# Substitutions in a minibinder against a Planctomycetia sigma factor domain protein

Our target is the RNA polymerase sigma factor 70 region 4 type 2 domain-containing protein from Planctomycetia.

Target sequence: MLTNEQRQRFGAWVAAVGPRAVAYARSLVHDESRADDVVQECFYRLLRRADAYDLERDGVKILFKAISNLCINQATREKALLSLNSAPQADGEPVPIADPVALRPEQILQHRELEQAIRDALQVLSPLQRAAIELRALGMSKEEIGDALGVSATNAGVLVHRGRQALARELESLRSVADFDEKV

Starting binder: QDFDEALEDFQEKLSEISSPDEYFDAVIALLTLYLSNFSRNSSGEVKRRFYKLLLELIDEALERERR

The two are predicted to dock like this:
């Protein structure tokens, strides 16, 4: 049974990590209502076992592992892995919005479009690539990422590596937008 | 929770980065933070501060990618 202090600490933690958890789940499933339900279910599971782990130290990893397990099924993992293996240029495969034109007029003229530029850059990543990179950013090892995403540690490493390469090409574009916005 | 407060919290946690490989992870976390529900009517100054931090992290991430 949680004390009142423990309940308040859990609620504050939920408020702090919740937006990131929802964004992560929504990147894995296209049904926003289902993604939101998954996150709420995961918080409920963590609350019921809050005395079994260190919330501040381990809670974020446990939460994101649970979200990953609920959002990703075997068919989704198999499809994403086939895309990685069959197209060594997955980063070269055109996202319809990822216009190969390096210079877009609205980006040059409208520096306040940063949010859209960030969304475009992240759309270069497949859902599993983005998930693998986000889990890596949380400090997960390749083994932990593989367990969370239902792929091998080797494939988790490939997802991270290819995702980093794809995003690195887009970071130059983001940098150009940022430099132009800095001019008075 | 507005974006300015979230950005300050993020910067505080960046002081814990000690590994070159963590800079790319930090770029992703920063971009995700910006796209979460914190990107409301932030001031131009807050957005410029975000830009500068993003550029620093991108430069570190790209340098580490080349090794």
């Amino acid at each position: 049974m949680l004390t009142n202090e423990q309940r308040q600490r859990f609620g504050a933690w939920v408020a702090a990590v919740g937006p990131r958890a929802v964004a992560y789940a929504r990147s894995l499933v296209h049904d926003e209502s289902r993604a939101d339900d998954v996150v709420q279910e995961c918080f409920y599971r963590l609350l019921r076992r809050a005395d079994a782990y260190d919330l501040e130290r381990d809670g974020v990893k446990i939460l994101f592992k649970a979200i990953s397990n609920l959002c990703i099924n075997q068919a989704t993992r198999e499809k994403a892995l086939l895309s990685l293996n069959s197209a060594p240029q997955a980063d070269g495969e055109p996202v319809p919005i990822a216009d190969p034109v390096a210079l877009r007029p609205e980006q040059i003229l409208q520096h306040r479009e940063l949010e859209q530029a960030i969304r475009d850059a992240l759309q270069v990543l497949s859902p599993l690539q983005r998930a693998a990179i986000e889990l890596r950013a949380l400090g997960m090892s390749k083994e932990e990422i593989g367990d969370a995403l239902g792929v091998s540690a080797t494939n988790a490493g490939v997802l991270v590596h290819r995702g980093r390469q794809a995003l690195a090409r887009e970071l130059e574009s983001l940098r150009s937008v940022a430099d132009f916005d800095e001019k008075v | 929770q507005d974006f300015d407060e979230a950005l300050e919290d993020f910067q505080e946690k960046l002081s814990e980065i000690s590994s070159p490989d963590e800079y790319f992870d930090a770029v992703i976390a920063l971009l995700t933070l910006y796209l979460s529900n914190f990107s409301r009517n932030s001031s131009g100054e807050v957005k410029r501060r975000f830009y500068k931090l993003l550029l620093e992290l991108i430069d570190e991430a790209l340098e580490r990618e080349r090794r």

Every structure and binding outcome here comes from computation rather than experiment.

## Trial 1: Y34->Q and L62->A

Once Y34->Q and L62->A are introduced, the binder is predicted to bind more loosely. In the starting design, Y34 on helix 2 lies against target L114, E115 and I118, while L62 on helix 3 meets target A168 and E172. The variant cannot be placed reliably. Lost nonpolar surface is a plausible cause, though we cannot blame either substitution alone. The starting design remains our incumbent.

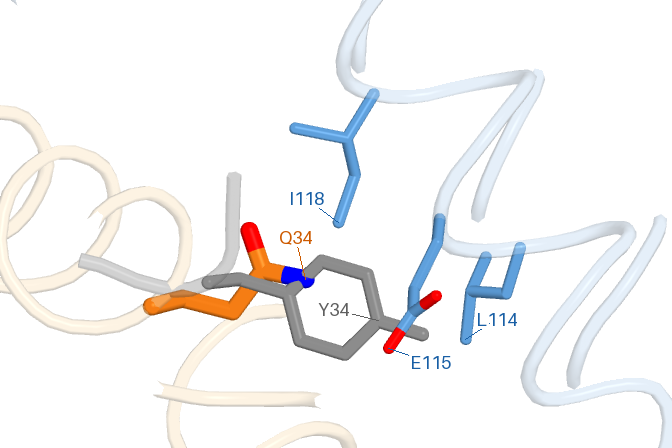
Y34->Q beside target L114, E115 and I118, with the old side chain gray, the new one orange and target residues blue. Only one of the repeated predictions is pictured each time, with dashes for its possible hydrogen bonds; some don't hold up in repeat predictions, and the text doesn't count them.

## Trial 2: F24->W and R49->G

With F24->W and R49->G, affinity will probably increase. On helix 2, F24 touches target R164 and L167; the larger tryptophan touches R164 and A168. Binder position 49 makes no lasting contact either way. Elsewhere, binder D21 and K52 gain salt bridges to target R164 and E182, respectively. A broad ring suits packing against arginine, but the credit belongs to the pair, and both go forward.

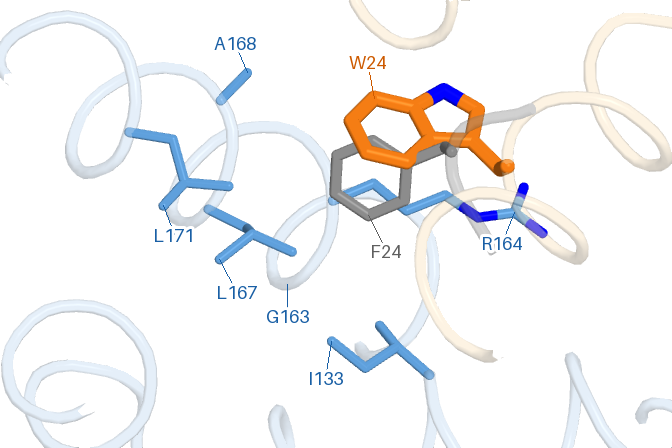
F24->W with target R164, L167 and A168.

## Trial 3: D25->E and L54->K

The change is D25->E with L54->K, and the predicted hold is far looser. Binder D25 rests on target R136 and A137 and forms salt bridges with R136 and R164, while binder L54 only grazes target L171. No dependable bound arrangement emerges afterwards. Glutamate may be too long for those bridges, or lysine may disturb a nonpolar site. We keep the incumbent.

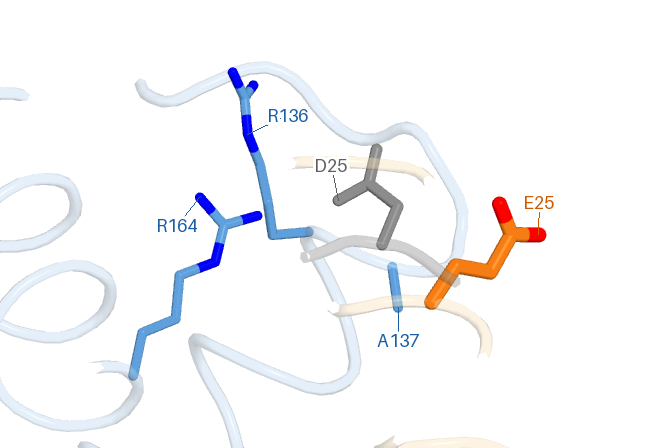
D25->E with target R136, A137 and R164.

## Trial 4: L31->Q

Once L31->Q is in the sequence, affinity is expected to be much lower. This helix 2 leucine sits against target L122 and L167, and the glutamine variant has no convincing placement. The likely problem is a polar amide among hydrocarbons that offer it no hydrogen bonds. Leucine stays.

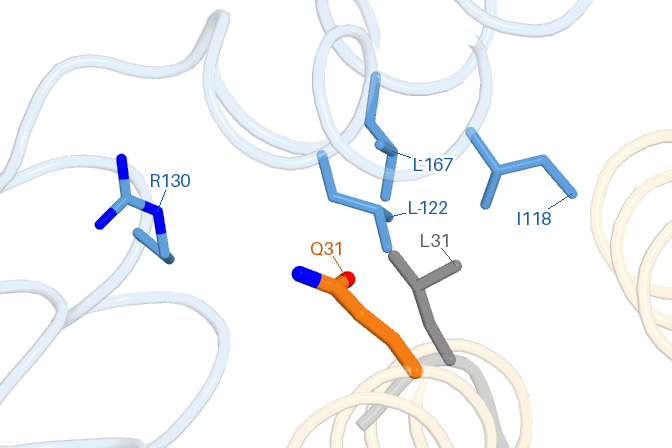
L31->Q with target I118, L122 and L167.

## Trial 5: L31->F and Y34->L

For the variant with L31->F and Y34->L, computed affinity declines sharply. Beforehand, binder L31 meets target L122 and L167, and binder Y34 meets target E115; afterwards, the complex is too uncertain to read. Both replacements are hydrophobic, which suggests that shape matters too. Neither is kept.

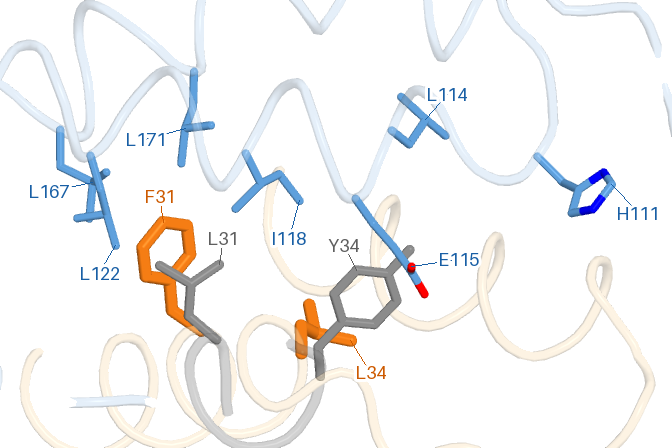
L31->F and Y34->L with target E115, I118, L122 and L167.

## Trial 6: A29->N

For A29->N, the prediction is improved binding relative to the incumbent. The helix 2 alanine scarcely reaches target R20 and A137. Asparagine hydrogen-bonds to R20 and the backbone of A137, and also packs against A137. Notice the contrast with binder position 31: here an amide finds polar partners, which probably explains the gain. N29 goes forward.

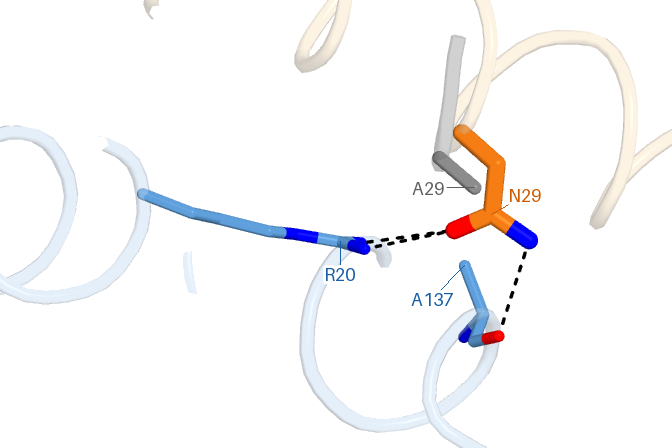
A29->N with target R20 and A137.

## Trial 7: L54->M and L62->Y

Once L54->M and L62->Y are in place, the binder is modelled to bind more loosely. Binder L54 now rests on target L171, whereas methionine only brushes target I118. At binder position 62, faint contact with target Q165 and A168 becomes firmer packing on A168. Perhaps the loss outweighs the gain. The incumbent stands.

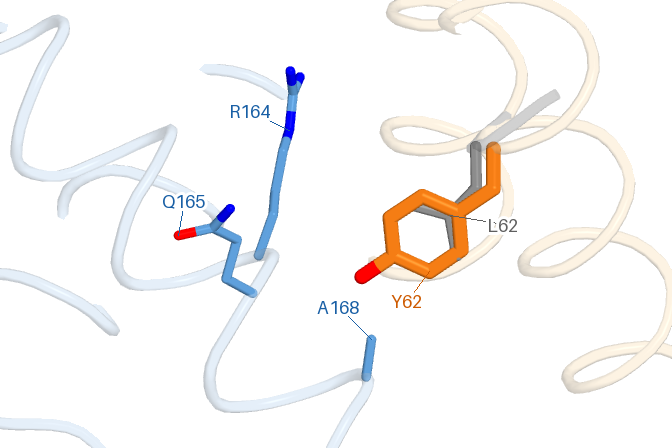
L62->Y with target R164, Q165 and A168.

## Trial 8: L55->F

With L55->F, affinity is predicted to increase. The helix 3 leucine contacts target L171 and R175; phenylalanine keeps these and adds L174, apparently covering this hydrophobic patch more fully. Other contacts rearrange: binder R40 gains a salt bridge to target E115, while binder L54 leaves target L171. We carry F55 forward.

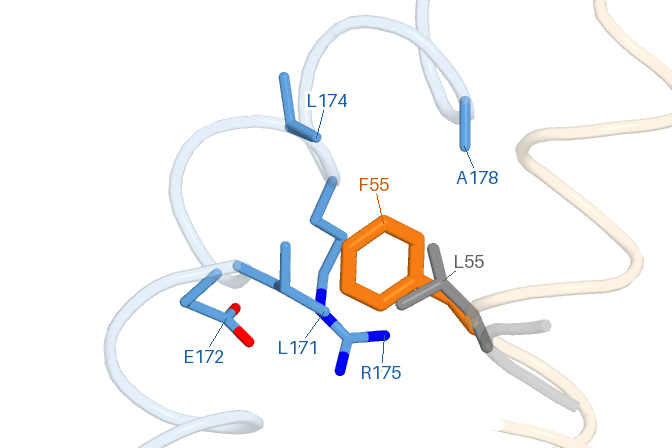
L55->F with target L171, L174 and R175.

## Trial 9: Y51->L and I58->L

Now the change is Y51->L with I58->L, both on helix 3, and the computed hold is tighter. L51 retains tyrosine's contacts with target L114, V177 and A178 and adds L174. Binder L58 settles against target A168, which isoleucine only skimmed. Binder K47 also gains hydrogen bonds to the target backbone at L109 and H111. The leucines may let the helix seat better, and both join the incumbent.

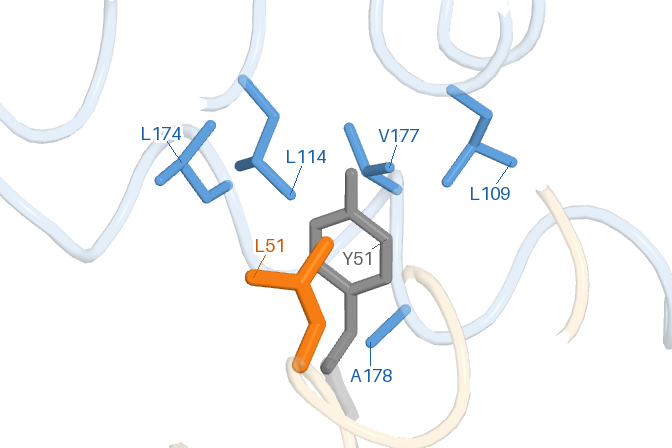
Y51->L with target L114, L174, V177 and A178.

## Trial 10: W24->Q and L51->Y

Once W24->Q and L51->Y are in the sequence, predicted affinity is much lower. Binder Q24 hydrogen-bonds to target R164 but lacks tryptophan's contact with A168. Binder Y51 hydrogen-bonds to the backbone of target R175 but gives up L174 and V177. The binder shifts, and its K47 loses its backbone partners. The new hydrogen bonds seemingly cannot repay the lost packing, so the incumbent stays.

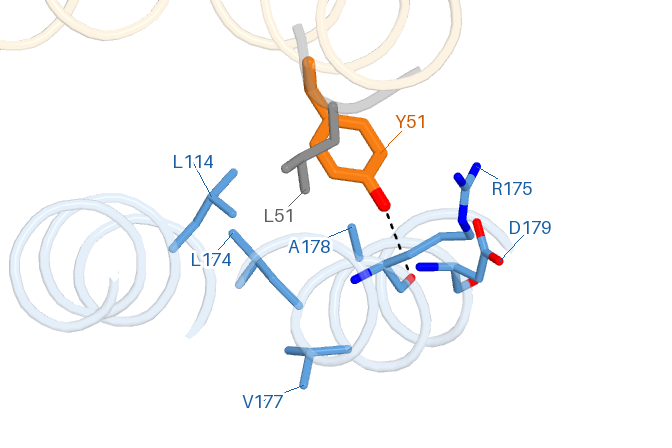
L51->Y with target L114, L174, R175 and V177.

## Trial 11: F38->Y and E60->S

For the variant with F38->Y and E60->S, modelled affinity holds about steady. Neither binder position, 38 in a loop or 60 on helix 3, engages the target consistently before or after, which probably explains the indifference. Neither substitution is retained.

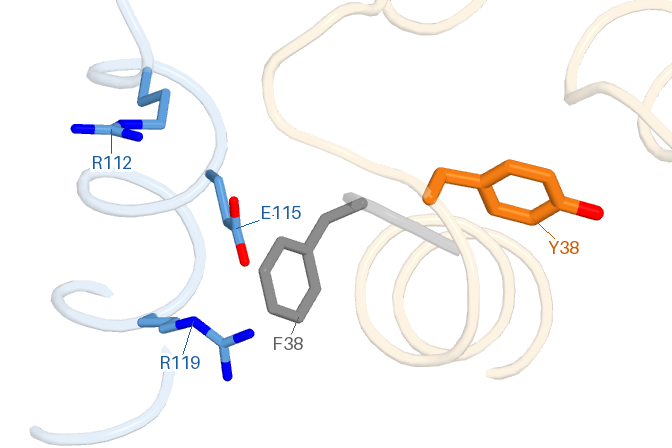
F38->Y with target R112, E115 and R119.

## Trial 12: L31->F

For L31->F alone, the prediction is weakened binding relative to the incumbent. Binder L31 currently touches target I118, and phenylalanine adds L167 and L171. Binder Y34 gains hydrogen bonds to target H111, while binder K47 loses target L109 and H111. These contacts do not clearly explain the decline, though the ring may be too bulky to sit comfortably. We keep leucine.

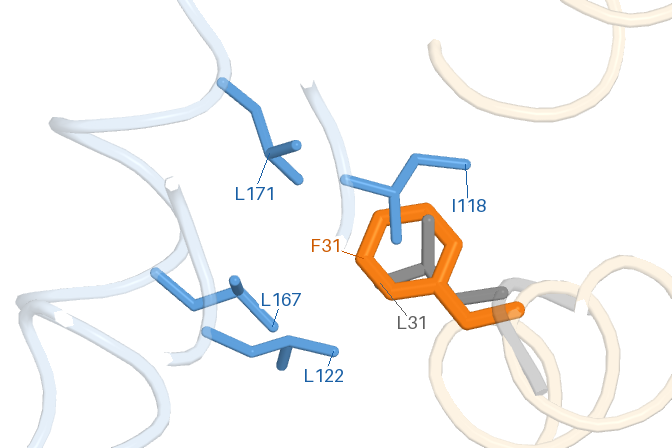
L31->F with target I118, L167 and L171.

## Trial 13: G44->K and F55->Y

Once G44->K and F55->Y are made, the binder is expected to bind much as before. Binder G44 grazes target L109, and lysine finds no regular partner. Binder Y55 loses target L174 but hydrogen-bonds to the backbone of L171 and R175, perhaps an even trade. Binder K47 loses target L109 and H111 here too, so that loss need not be costly. The incumbent is unchanged.

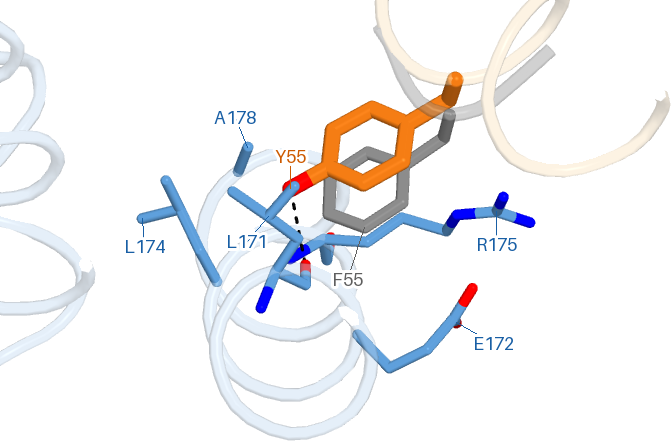
F55->Y with target L171, L174 and R175.

## Trial 14: S43->T and V46->E

With S43->T and V46->E, affinity will probably stay put. Binder loop position 43 goes from no stable contact to a glancing one with target L109, and binder position 46 has none either way. Both seem peripheral, and we move on without them.

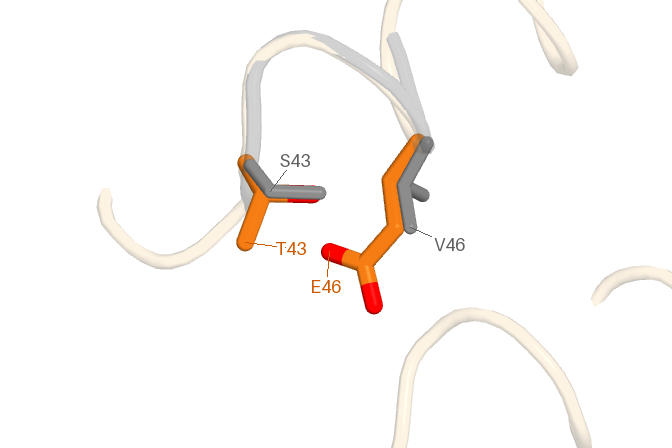
S43->T and V46->E, with no target residue near enough to draw.

## Trial 15: T32->M and F38->N

The change is T32->M with F38->N, and the predicted hold is tighter. On helix 2, threonine hardly reaches target R20 and E134; the longer, flexible methionine lies against both and extends to target L122. Binder position 38 still lacks a steady contact. The contacts point to methionine, although no trial isolates it. Both substitutions go forward.

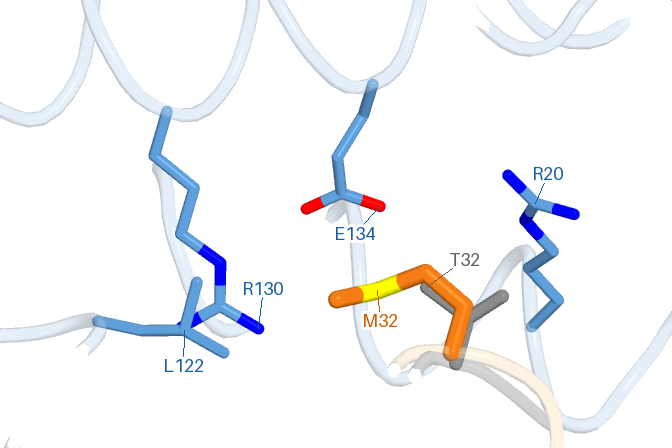
T32->M with target R20, L122 and E134.

## Trial 16: S39->A and G44->K

Once S39->A and G44->K are in the sequence, computed affinity is essentially unchanged. Binder loop position 39 skims target H111 either way. Binder K44 now leans on target L109, and binder Y34 takes over from binder R40 at target H111. These exchanges appear to add little, and neither substitution is kept.

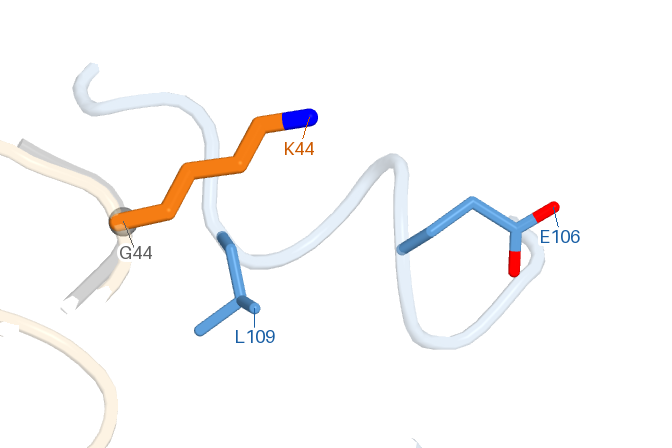
G44->K with target E106 and L109.

## Trial 17: L51->P

For the L51->P variant, predicted affinity declines. Proline keeps target V177 and A178 but loses L114 and L174. It also lacks the backbone NH that a helix uses for hydrogen bonding, so it may distort helix 3 as well as cover less surface. Leucine stays.

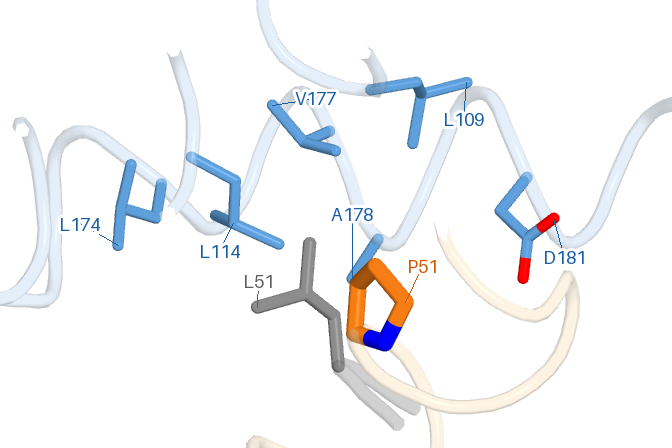
L51->P with target L114, L174, V177 and A178.

## The resulting design and what this target wants

The best design is the incumbent from trial 15, predicted to bind far better than the start. It carries F24->W, A29->N, T32->M, F38->N, R49->G, Y51->L, L55->F and I58->L.

Final binder: QDFDEALEDFQEKLSEISSPDEYWDAVINLLMLYLSNNSRNSSGEVKRGFLKLLFELLDEALERERR

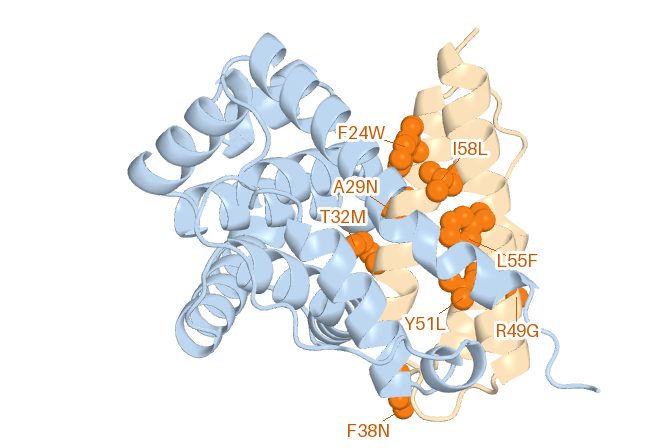
The whole final complex, with the target pale blue, the binder pale orange and side chains that differ from the start as orange spheres.

The predictions favor a well-fitted hydrophobic face on binder helices 2 and 3, covering target L114, I118, L122, L171 and L174. On the binder, that means leucine at 31 and 51 and an aromatic ring at 55, supported by I28, Y34, L35 and F50. They also favor W24, M32 and L58, though that evidence comes from paired substitutions.

Around this face, they favor polar groups with partners in reach: binder N29 for target R20 and the A137 backbone, and binder aspartates 21, 25 and 59 for the target arginines R136, R164 and R175. Binder positions 38, 39, 43, 44, 46 and 60 appear tolerant of the substitutions tried.

The predictions disfavor glutamine or phenylalanine at binder position 31 and proline at 51. Paired trials also suggest caution in replacing binder W24, D25, Y34, L54 or L62.